# Fitting an Antibody Fv to a NifU-Family Iron–Sulfur Cluster Assembly Protein

The target is a bacterial SUF system NifU family Fe-S cluster assembly protein, possibly a single domain of it.

Target sequence: MELDNINSLYNDILIEHYQRPFNKKIIENYNIKQEGINPSCGDELELYLKINNQKVEDLSFQGKGCSVSIASASIMCYLISTLKEYNIKDIKDLIDNIIDYIKGKIEYENIFNENFRELKQEFQDLLALKDIYKIPVRLKCALLSWITLKEILEELT

Starting antibody Fv, numbered sequentially along each chain: VH: QVQLVQSGAEVKKPGASVKVSCKASGYTFTNYAMHWVRQAPGQRLEWMGWIIIGIDITRYSQKFQDRVTITRDTSTTTAYMELSSLRSEDTAVYYCALGERKEVHTPIDIWGQGTMVTVSS VL: DIVMTQSPDSLAVSLGERATINCKSSQSVFLSIIQRNLLAWYQQKPGQPPNLLIYWASTRASGVPDRFSGSGSGTDFTLTISSLQAEDVAVYYCHQYLKRPHTFGGGTKVEIK

Predicted complex (target, then binder):
């Protein structure tokens, strides 16, 4: 099963994001776009951002591929869209921590340092990506959207 | 038809500043990044920096960070590069150039005609 | 900074013969999210701006003749002119656009032998 997580609650979160993906569309007023591909699974992704005053006003995606890649992109767009008051430099730092979490290098609690501590309660959809790294093919699927966004923000910061 | 037209040649003394303009036409100015690249006589091309027009974000080569300012005016579809504290080694042709997409990693495709800046005492 | 090193500095080739220009980067120029090497080749004739020949290491730009091809990956790249024409006399530059500052090679002057 492509959408399979050890905890049944987390599996419901993945299914929700796959079946009703957040912001899976092309936003009208984007000023940055970026392709992301994962040849291992045939995943294809395109991110659309509206950047204003060094903040992310809107974030959306189009894509095709495995259900994990779609669900992960939906989770990303959902969570990052709540960060409209954060500078893109801070968002890039948060993305770095989230990528390490998905890779299994840090625990969920360790994503949120002093600058992000208020996000711990609101970012719990990330728990749906817990232990994905244990299946290497799924890891690449789960990371695609996040590393694509990181690349954009790296160039803007 | 996409076109980048630069201001004319300039002769400057050491310590002065120069401001080169680049007028864009034939495309949506705010959808693209504009690069500035220079070439001293007989030397390689040297990237100076860029501006992502639509979001007004500039990034400079560290070599020029303290002396270069890149700006744009969306109402006139014109970009500017100002280089201050000029030295004789700043004698070069200065190009504006266009990356064609809203992506952050696009090759430079369309170039302005170049602006010769000569710095001599 | 990613240093771009071209060889040779100059090259003399008979009309109709193959010209081969090498470019080495000090770091990989591969971008995994798009599976492309962000390496371009430019042709520059005296008094003119550069003209884009190749991007993504091997993709020919629009209007560029079939005799121009690019190859390589990671850090080692080659521009090949399969059958040199008189109008191909120029200086050729490789260019990486992965990491700031975007850097150019030192150039290779191609002449008729």

Everything said here about structure or binding, including how each edit fares, comes from a predictive model and not from an experiment at the bench.

## Round 1: VH V104Y

V104 sits in CDR-H3, where its small, nonpolar side chain lies against two target residues: I32, on a strand, and E155, on a helix. The edit replaces it with tyrosine, which is larger, aromatic and carries a hydroxyl group.

The tyrosine version is inferior by the score, and the working design keeps V104. Y104 still reaches both I32 and E155, so the loss is not one of direct contact. What changes is nearby: VH I55, in CDR-H2, no longer touches I32. A likely reason is that the bulkier ring takes up room that the neighboring side chains had been using.

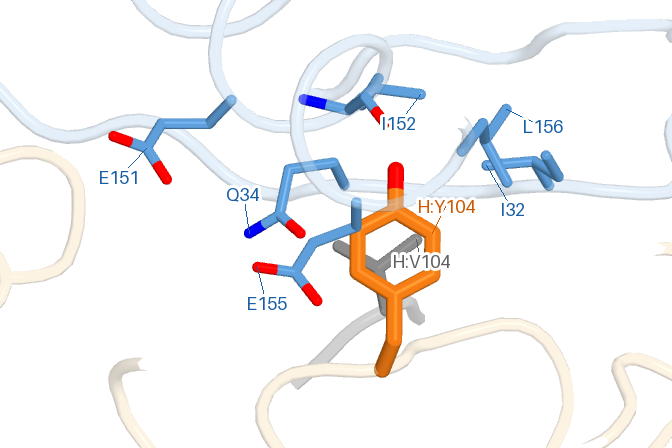
Close-up of VH V104Y, with the old side chain in gray, the new one in orange and target residues including I32, E151 and E155 in blue. Each close-up shows one of several predicted models, with close polar atoms joined by dashes; the text counts only contacts that most of the models share.

## Round 2: VH I52L

I52, in CDR-H2, rests against the target's I32. Leucine has the same number of carbons and the same lack of polarity, but it branches at a different point.

The edit is predicted to be harmless, neither helping nor hurting, so the working design stays as it is. L52 makes only slight contact with I32 and L156. Swapping one aliphatic side chain for another of equal size probably changes too little to matter here.

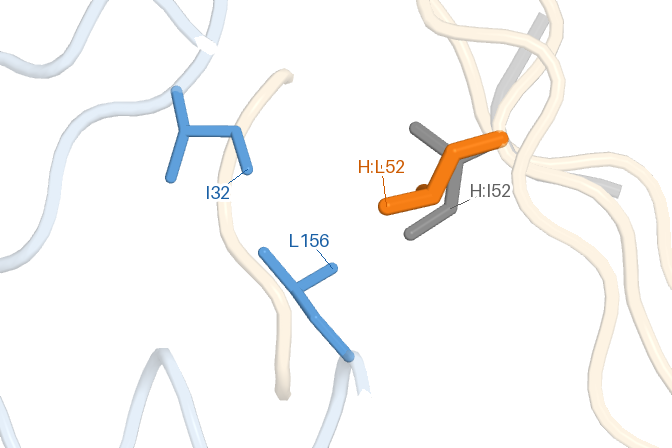
Close-up of VH I52L beside target residues I32 and L156.

## Round 3: VH W50H / VH R59L / VL I33K

Three edits arrive together. In CDR-H2, W50 has only a glancing contact with the target's E155, while R59 hydrogen-bonds to the backbone of L156 and T157, where a helix gives way to a loop. In CDR-L1, I33 lies among Q34, I147, T148 and E151 of the target, and its backbone pairs with that of I37. The edits put histidine, leucine and lysine in their places.

By the model, the triple variant is much less likely to bind, and none of the three edits is carried forward. The predicted structure gives no dependable position for any of the new side chains, so their contacts cannot be read. Leucine cannot make the side-chain hydrogen bonds that R59 made, and lysine brings a charge to a spot held by a nonpolar residue. Either could contribute, but this round cannot separate them.

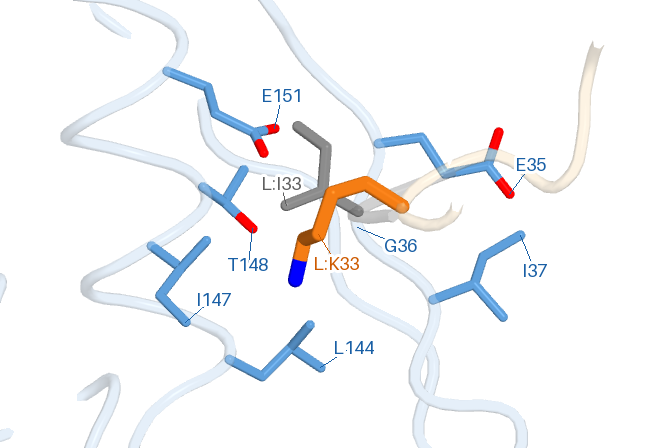
Close-up of VL I33K near target residues I37, I147, T148 and E151.

## Round 4: VL I33W

Here the same CDR-L1 position is edited alone. I33 still touches Q34, I147, T148 and E151 and pairs through its backbone with I37. Tryptophan is also largely nonpolar, but far larger.

The edit is expected to reduce affinity greatly, and I33 stays. Again the model offers no trustworthy placement for the new side chain. Because tryptophan keeps most of the nonpolar character, size is the more likely problem: the space that holds an isoleucine may not admit an indole ring.

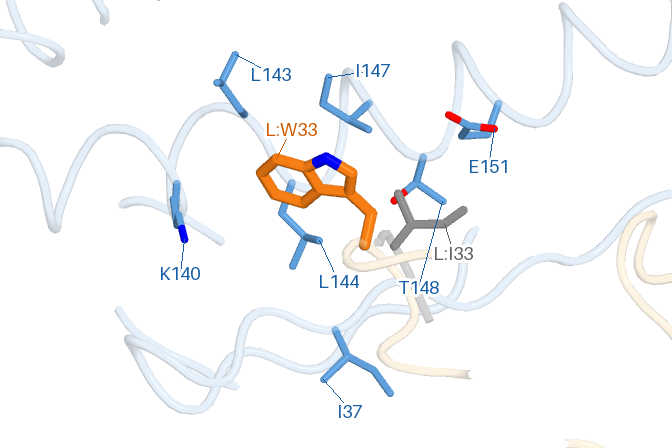
Close-up of VL I33W near target residues I37, I147, T148 and E151.

## Round 5: VH E103Q

E103, in CDR-H3, lies against the target's K33, an oppositely charged partner, but it also sits near E46, which shares its negative charge. Glutamine has nearly the same shape and no charge.

The model sees no real difference in predicted binding, and the working design retains E103. Q103 still touches K33. Elsewhere, VH I57 gains contact with Q54 while V104 loses I32. Removing the charge gives up attraction to K33 but also relieves repulsion from E46, and the two effects may roughly cancel.

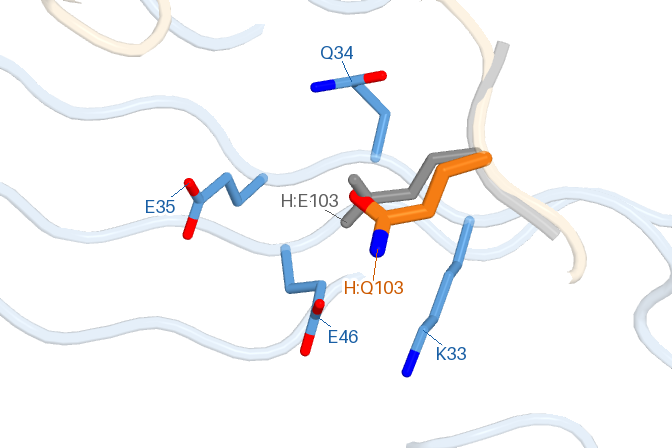
Close-up of VH E103Q near target residues K33 and E46.

## Round 6: VH I55S / VL I33M / VL Q35G

I55, in CDR-H2, covers a largely nonpolar patch of the target made up of N31, I32, I51 and L156. In CDR-L1, I33 holds its place among Q34, I147, T148 and E151, and Q35 lies against I37 and P39. The edits introduce serine, methionine and glycine.

This combination is predicted to impair binding severely, and all three edits are dropped. No reliable arrangement emerges for the new residues. Serine and glycine both remove side-chain surface that had been touching the target, which plausibly weakens the interface. The share owed to each edit, methionine included, remains unknown.

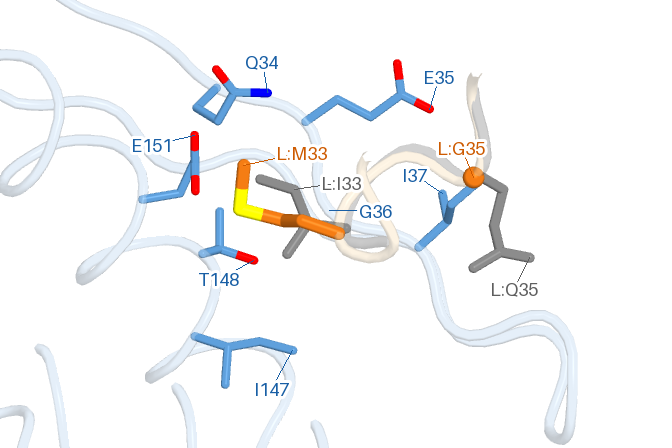
Close-up of VL I33M and VL Q35G, laid onto the earlier design's pose, near target residues Q34, I37, I147 and E151.

## Round 7: VL I33T

Position 33 of the light chain is edited alone once more. Threonine is branched like isoleucine, but it is smaller and swaps part of the hydrocarbon for a hydroxyl group.

The threonine version is inferior by the score, so I33 remains. T33 keeps the backbone pairing with I37, still touches I147 and E151, and adds a hydrogen bond to E151. It loses contact with Q34 and T148, and VH H105 loses both its hydrogen bond to E151 and its contact with that residue. The new polar bond seems not to repay the nonpolar contact given up.

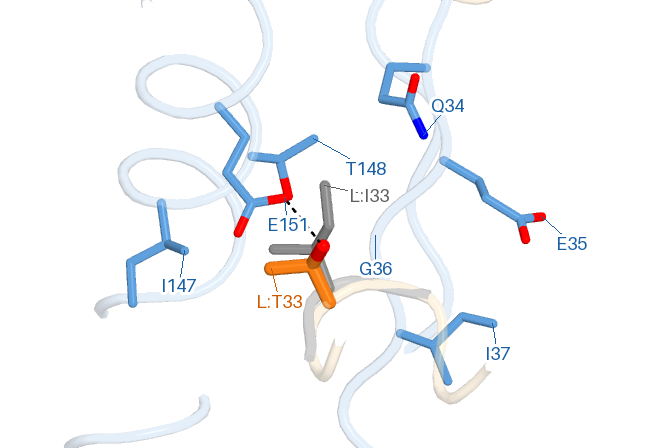
Close-up of VL I33T near target residues Q34, I37, I147, T148 and E151.

## Round 8: VH R59K

R59 hydrogen-bonds through its side chain to the backbone of L156 and T157 and lies against T157. Lysine keeps the positive charge on a slimmer, more flexible side chain.

The edit is predicted to be helpful, and K59 enters the working design. K59 hydrogen-bonds to the backbone of T157 and touches that residue, but the bond to L156 is gone. VH V104 meanwhile gains contact with I152. On a simple count of bonds lysine should not come out ahead, so the listed contacts do not fully explain the gain.

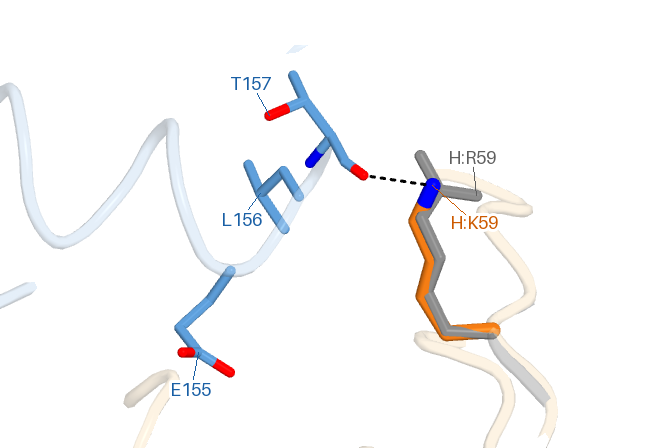
Close-up of VH R59K near target residues E155, L156 and T157.

## Round 9: VL I33N

With K59 in place, I33 keeps its neighbors: Q34, I147, T148 and E151, plus the backbone pairing with I37. Asparagine is smaller than isoleucine and strongly polar.

The model rates this variant less likely to bind, and I33 is kept. N33 retains the backbone pairing, touches I147 and hydrogen-bonds to T148, while VL Q35 contacts I37. Against that, VH H105 loses its hydrogen bond to and contact with E151, and V104 loses I152. As with threonine, a new hydrogen bond probably fails to make up for lost nonpolar surface.

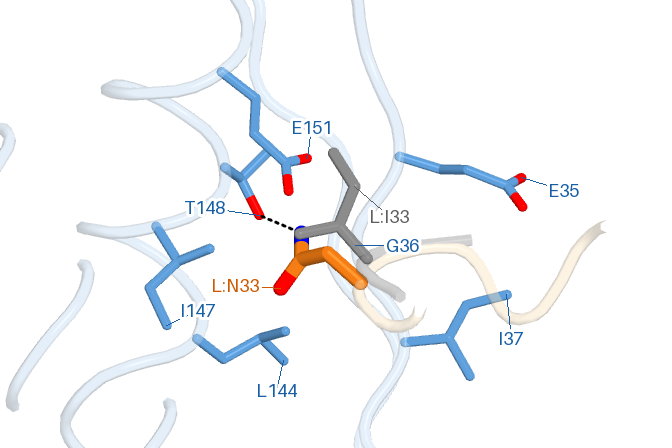
Close-up of VL I33N near target residues I37, I147, T148 and E151.

## Round 10: VL I33Y

Tyrosine now takes the place of I33, which still lies among the same four target side chains. It offers a large aromatic ring with a hydroxyl group at its tip.

A large drop in affinity is expected, and the edit is rejected. Yet Y33 touches Q34, I147, T148 and E151 just as isoleucine did and keeps the backbone pairing with I37. The damage shows up in the heavy chain, where I55 loses I32 and H105 loses its hydrogen bond to and contact with E151. The larger ring may fit only by disturbing its surroundings, though these changes alone hardly account for so large a drop.

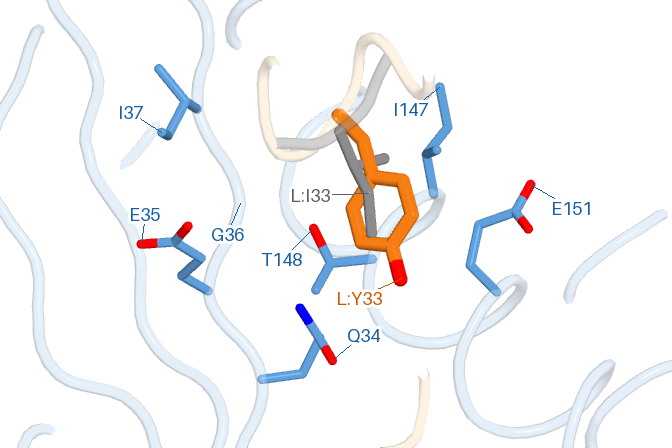
Close-up of VL I33Y near target residues Q34, I37, I147, T148 and E151.

## Round 11: VH H105K

H105, in CDR-H3, hydrogen-bonds to E151 and lies against E151 and E155, two acidic residues on a target helix. Lysine brings a full positive charge.

Predicted binding is essentially unchanged, so H105 stays. K105 forms salt bridges with both glutamates, and VH W50 gains contact with E155, while V104 loses I152. The charge suits its partners, but the model finds no net benefit; the lost hydrogen bond and the shift at V104 may offset it.

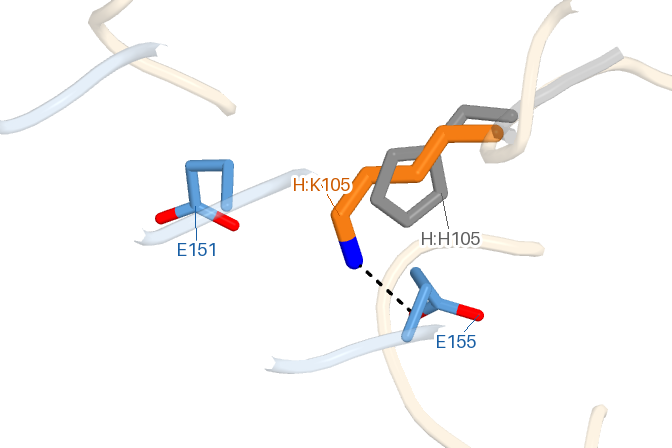
Close-up of VH H105K beside target residues E151 and E155.

## Round 12: VH I52Y / VL I34L / VL H102Y

I52 makes only slight contact with I32 and L156. VL I34, in CDR-L1, lies against E35, and VL H102, in CDR-L3, has no steady contact with the target. The edits bring in tyrosine, leucine and tyrosine.

Together they are predicted to improve binding, and all three join the working design. Y52 hydrogen-bonds to the backbone of N31 and lies against I32; L34 keeps its contact with E35; Y102 hydrogen-bonds to E155. There are costs: I55 loses L156, V104 loses I32, and H105 loses its contact with E151 while keeping the hydrogen bond. The two tyrosines add polar bonds where little existed before, a plausible source of the gain, but no single edit can claim it.

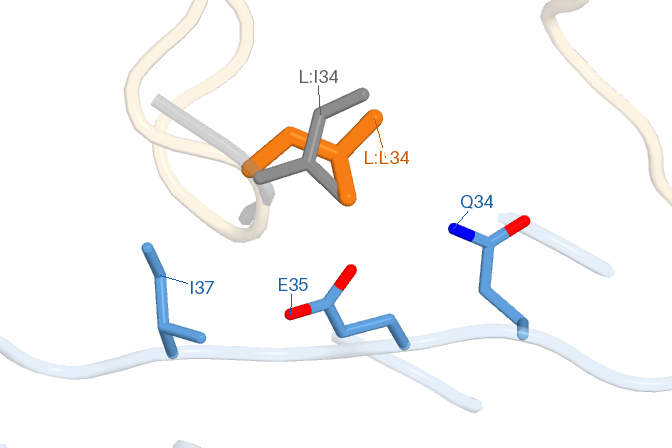
Close-up of VL I34L near target residues Q34, E35 and I37.

## Round 13: VH K102I

K102, in CDR-H3, hydrogen-bonds through its side chain to the backbone of Y30, touches Y30 and N31, and pairs backbone to backbone with K33. Isoleucine has neither the charge nor the hydrogen-bonding group.

The edit is neutral by the score, and K102 stays. I102 touches Y30, I32 and K33 but loses both hydrogen bonds. In partial exchange, Y52 reaches L156 and the backbone of V104 hydrogen-bonds to Q34. Added nonpolar contact probably balances the lost polar bonds.

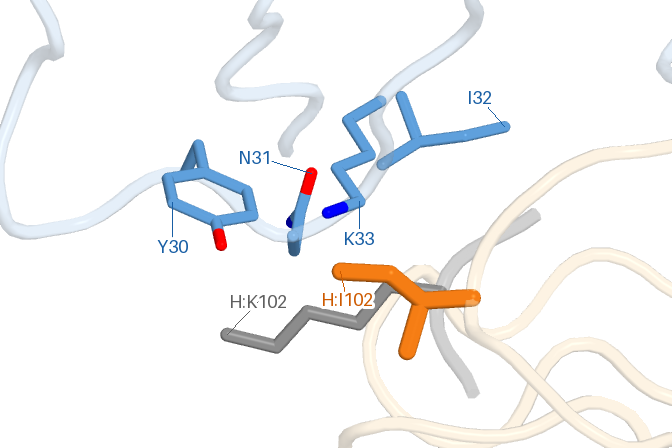
Close-up of VH K102I near target residues Y30, N31, I32 and K33.

## Round 14: VH V104S

In the current working design V104 touches E155 alone. Serine is smaller than valine and polar.

Serine is predicted to be harmful here, and V104 remains. S104 hydrogen-bonds to Q34 and still touches E155, while K102 loses contact with N31. Tyrosine also did worse at this position, so the site appears to favor a side chain that is both compact and nonpolar: tyrosine is too large, and serine gives up hydrocarbon surface.

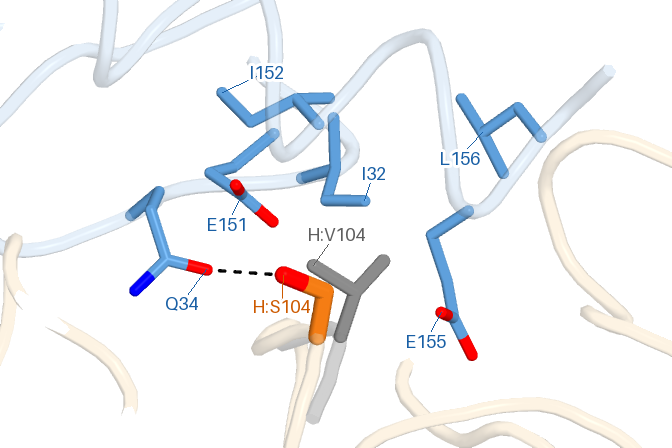
Close-up of VH V104S near target residues I32, Q34 and E155.

## Round 15: VH H105R

H105 now hydrogen-bonds to E151 and touches E155. Arginine, like the lysine tried earlier, carries a positive charge, but it has a larger head with more hydrogen-bonding capacity.

This edit is expected to enhance affinity, and R105 is carried forward. It forms salt bridges with E151 and E155 and also hydrogen-bonds to the backbone of E151. W50 gains a hydrogen bond to E155, and K59 regains the backbone of L156. Lysine made both salt bridges without a benefit, so arginine's extra hydrogen bonding may be what counts, though the two were tried in different versions of the design.

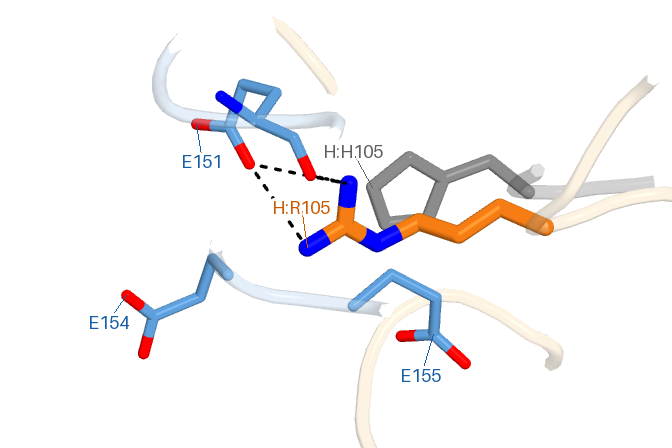
Close-up of VH H105R near target residues E151, E154 and E155.

## Round 16: VH K102L / VL L34F / VL R100Y

K102 still bonds to the backbone of Y30 and pairs with K33, and L34 lies against E35. VL R100, in CDR-L3, forms a salt bridge with E155 and hydrogen-bonds to the backbone of E155 and T157. Leucine, phenylalanine and tyrosine replace them.

The trio is far less likely to bind, by the model, and none of it is kept. L102 holds its contacts with Y30 and N31 and its backbone pairing, but not the side-chain hydrogen bond. F34 touches Q34 instead of E35. Y100 still hydrogen-bonds to E155 but has no charge for a salt bridge. W50 also loses E155, and K59 loses its bond to L156. The missing charge at position 100 is a reasonable suspect, but the edits were never separated.

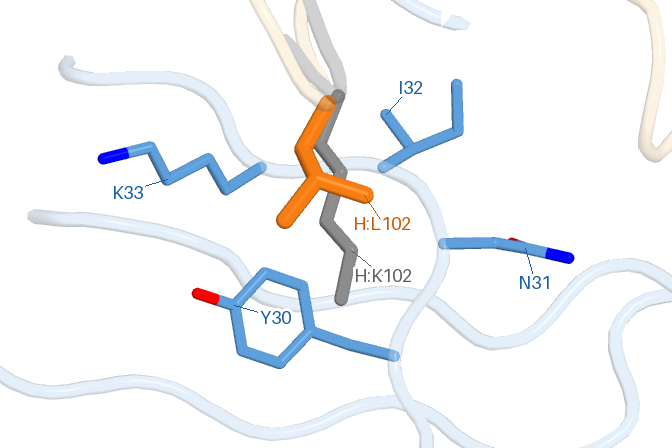
Close-up of VH K102L near target residues Y30, N31, I32 and K33.

## The final design

The best design is the one that emerged from the H105R round. It differs from the start by VH I52Y, R59K and H105R and by VL I34L and H102Y, and it is far superior to the start by the score.

Final design: VH: QVQLVQSGAEVKKPGASVKVSCKASGYTFTNYAMHWVRQAPGQRLEWMGWIYIGIDITKYSQKFQDRVTITRDTSTTTAYMELSSLRSEDTAVYYCALGERKEVRTPIDIWGQGTMVTVSS VL: DIVMTQSPDSLAVSLGERATINCKSSQSVFLSILQRNLLAWYQQKPGQPPNLLIYWASTRASGVPDRFSGSGSGTDFTLTISSLQAEDVAVYYCHQYLKRPYTFGGGTKVEIK

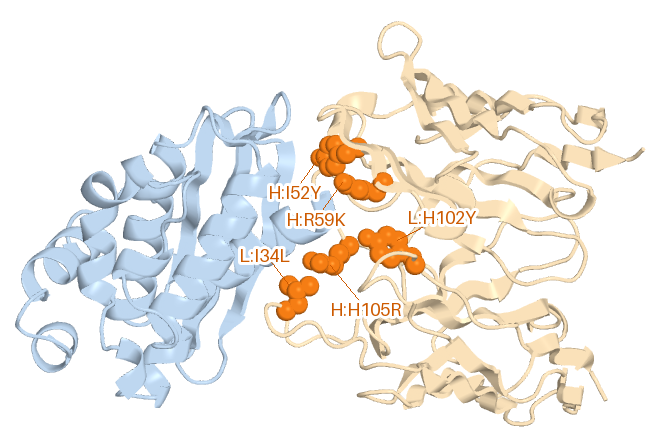
The whole final complex, with the target in pale blue, the binder in pale orange and the side chains that differ from the start as orange spheres.

## What this target wants from a binder

The predictions favor a binder that fills a nonpolar groove and meets an acidic helix with positive charge. The clearest lesson is at VL 33, where isoleucine sits among the target's Q34, I147, T148 and E151. Tryptophan, tyrosine, threonine and asparagine each scored worse there when tried alone, the two large aromatics by a wide margin. Lysine and methionine appeared only in failed combinations, so their own effects are unproven. The advice is to keep isoleucine and avoid both bulk and added polarity.

VH 104 calls for a similar restraint. Valine is favored over both tyrosine and serine, which points to a compact, nonpolar side chain beside E155.

Facing the target's E151 and E155, VH 105 does best with arginine. Lysine gave no gain over histidine in an earlier version of the design, so positive charge alone may not be enough. VL R100 also meets E155 with a salt bridge and is best left alone, although its replacement was tested only alongside other edits.

At VH 59, lysine is favored over arginine for reaching the backbone at L156 and T157. Leucine failed there, but only in company. Tyrosines at VH 52 and VL 102 came in with a helpful trio and offer hydrogen bonds to N31 and E155, though their separate worth is untested.

Other positions look more tolerant. VH K102I and E103Q made little difference, so neither charge seems essential in the model. VH I55 and VL Q35 cover nonpolar parts of the target, and trimming them both, together with an edit at VL 33, went badly; keeping them is the cautious choice. Whether any of these designs truly binds remains unknown until it is tested.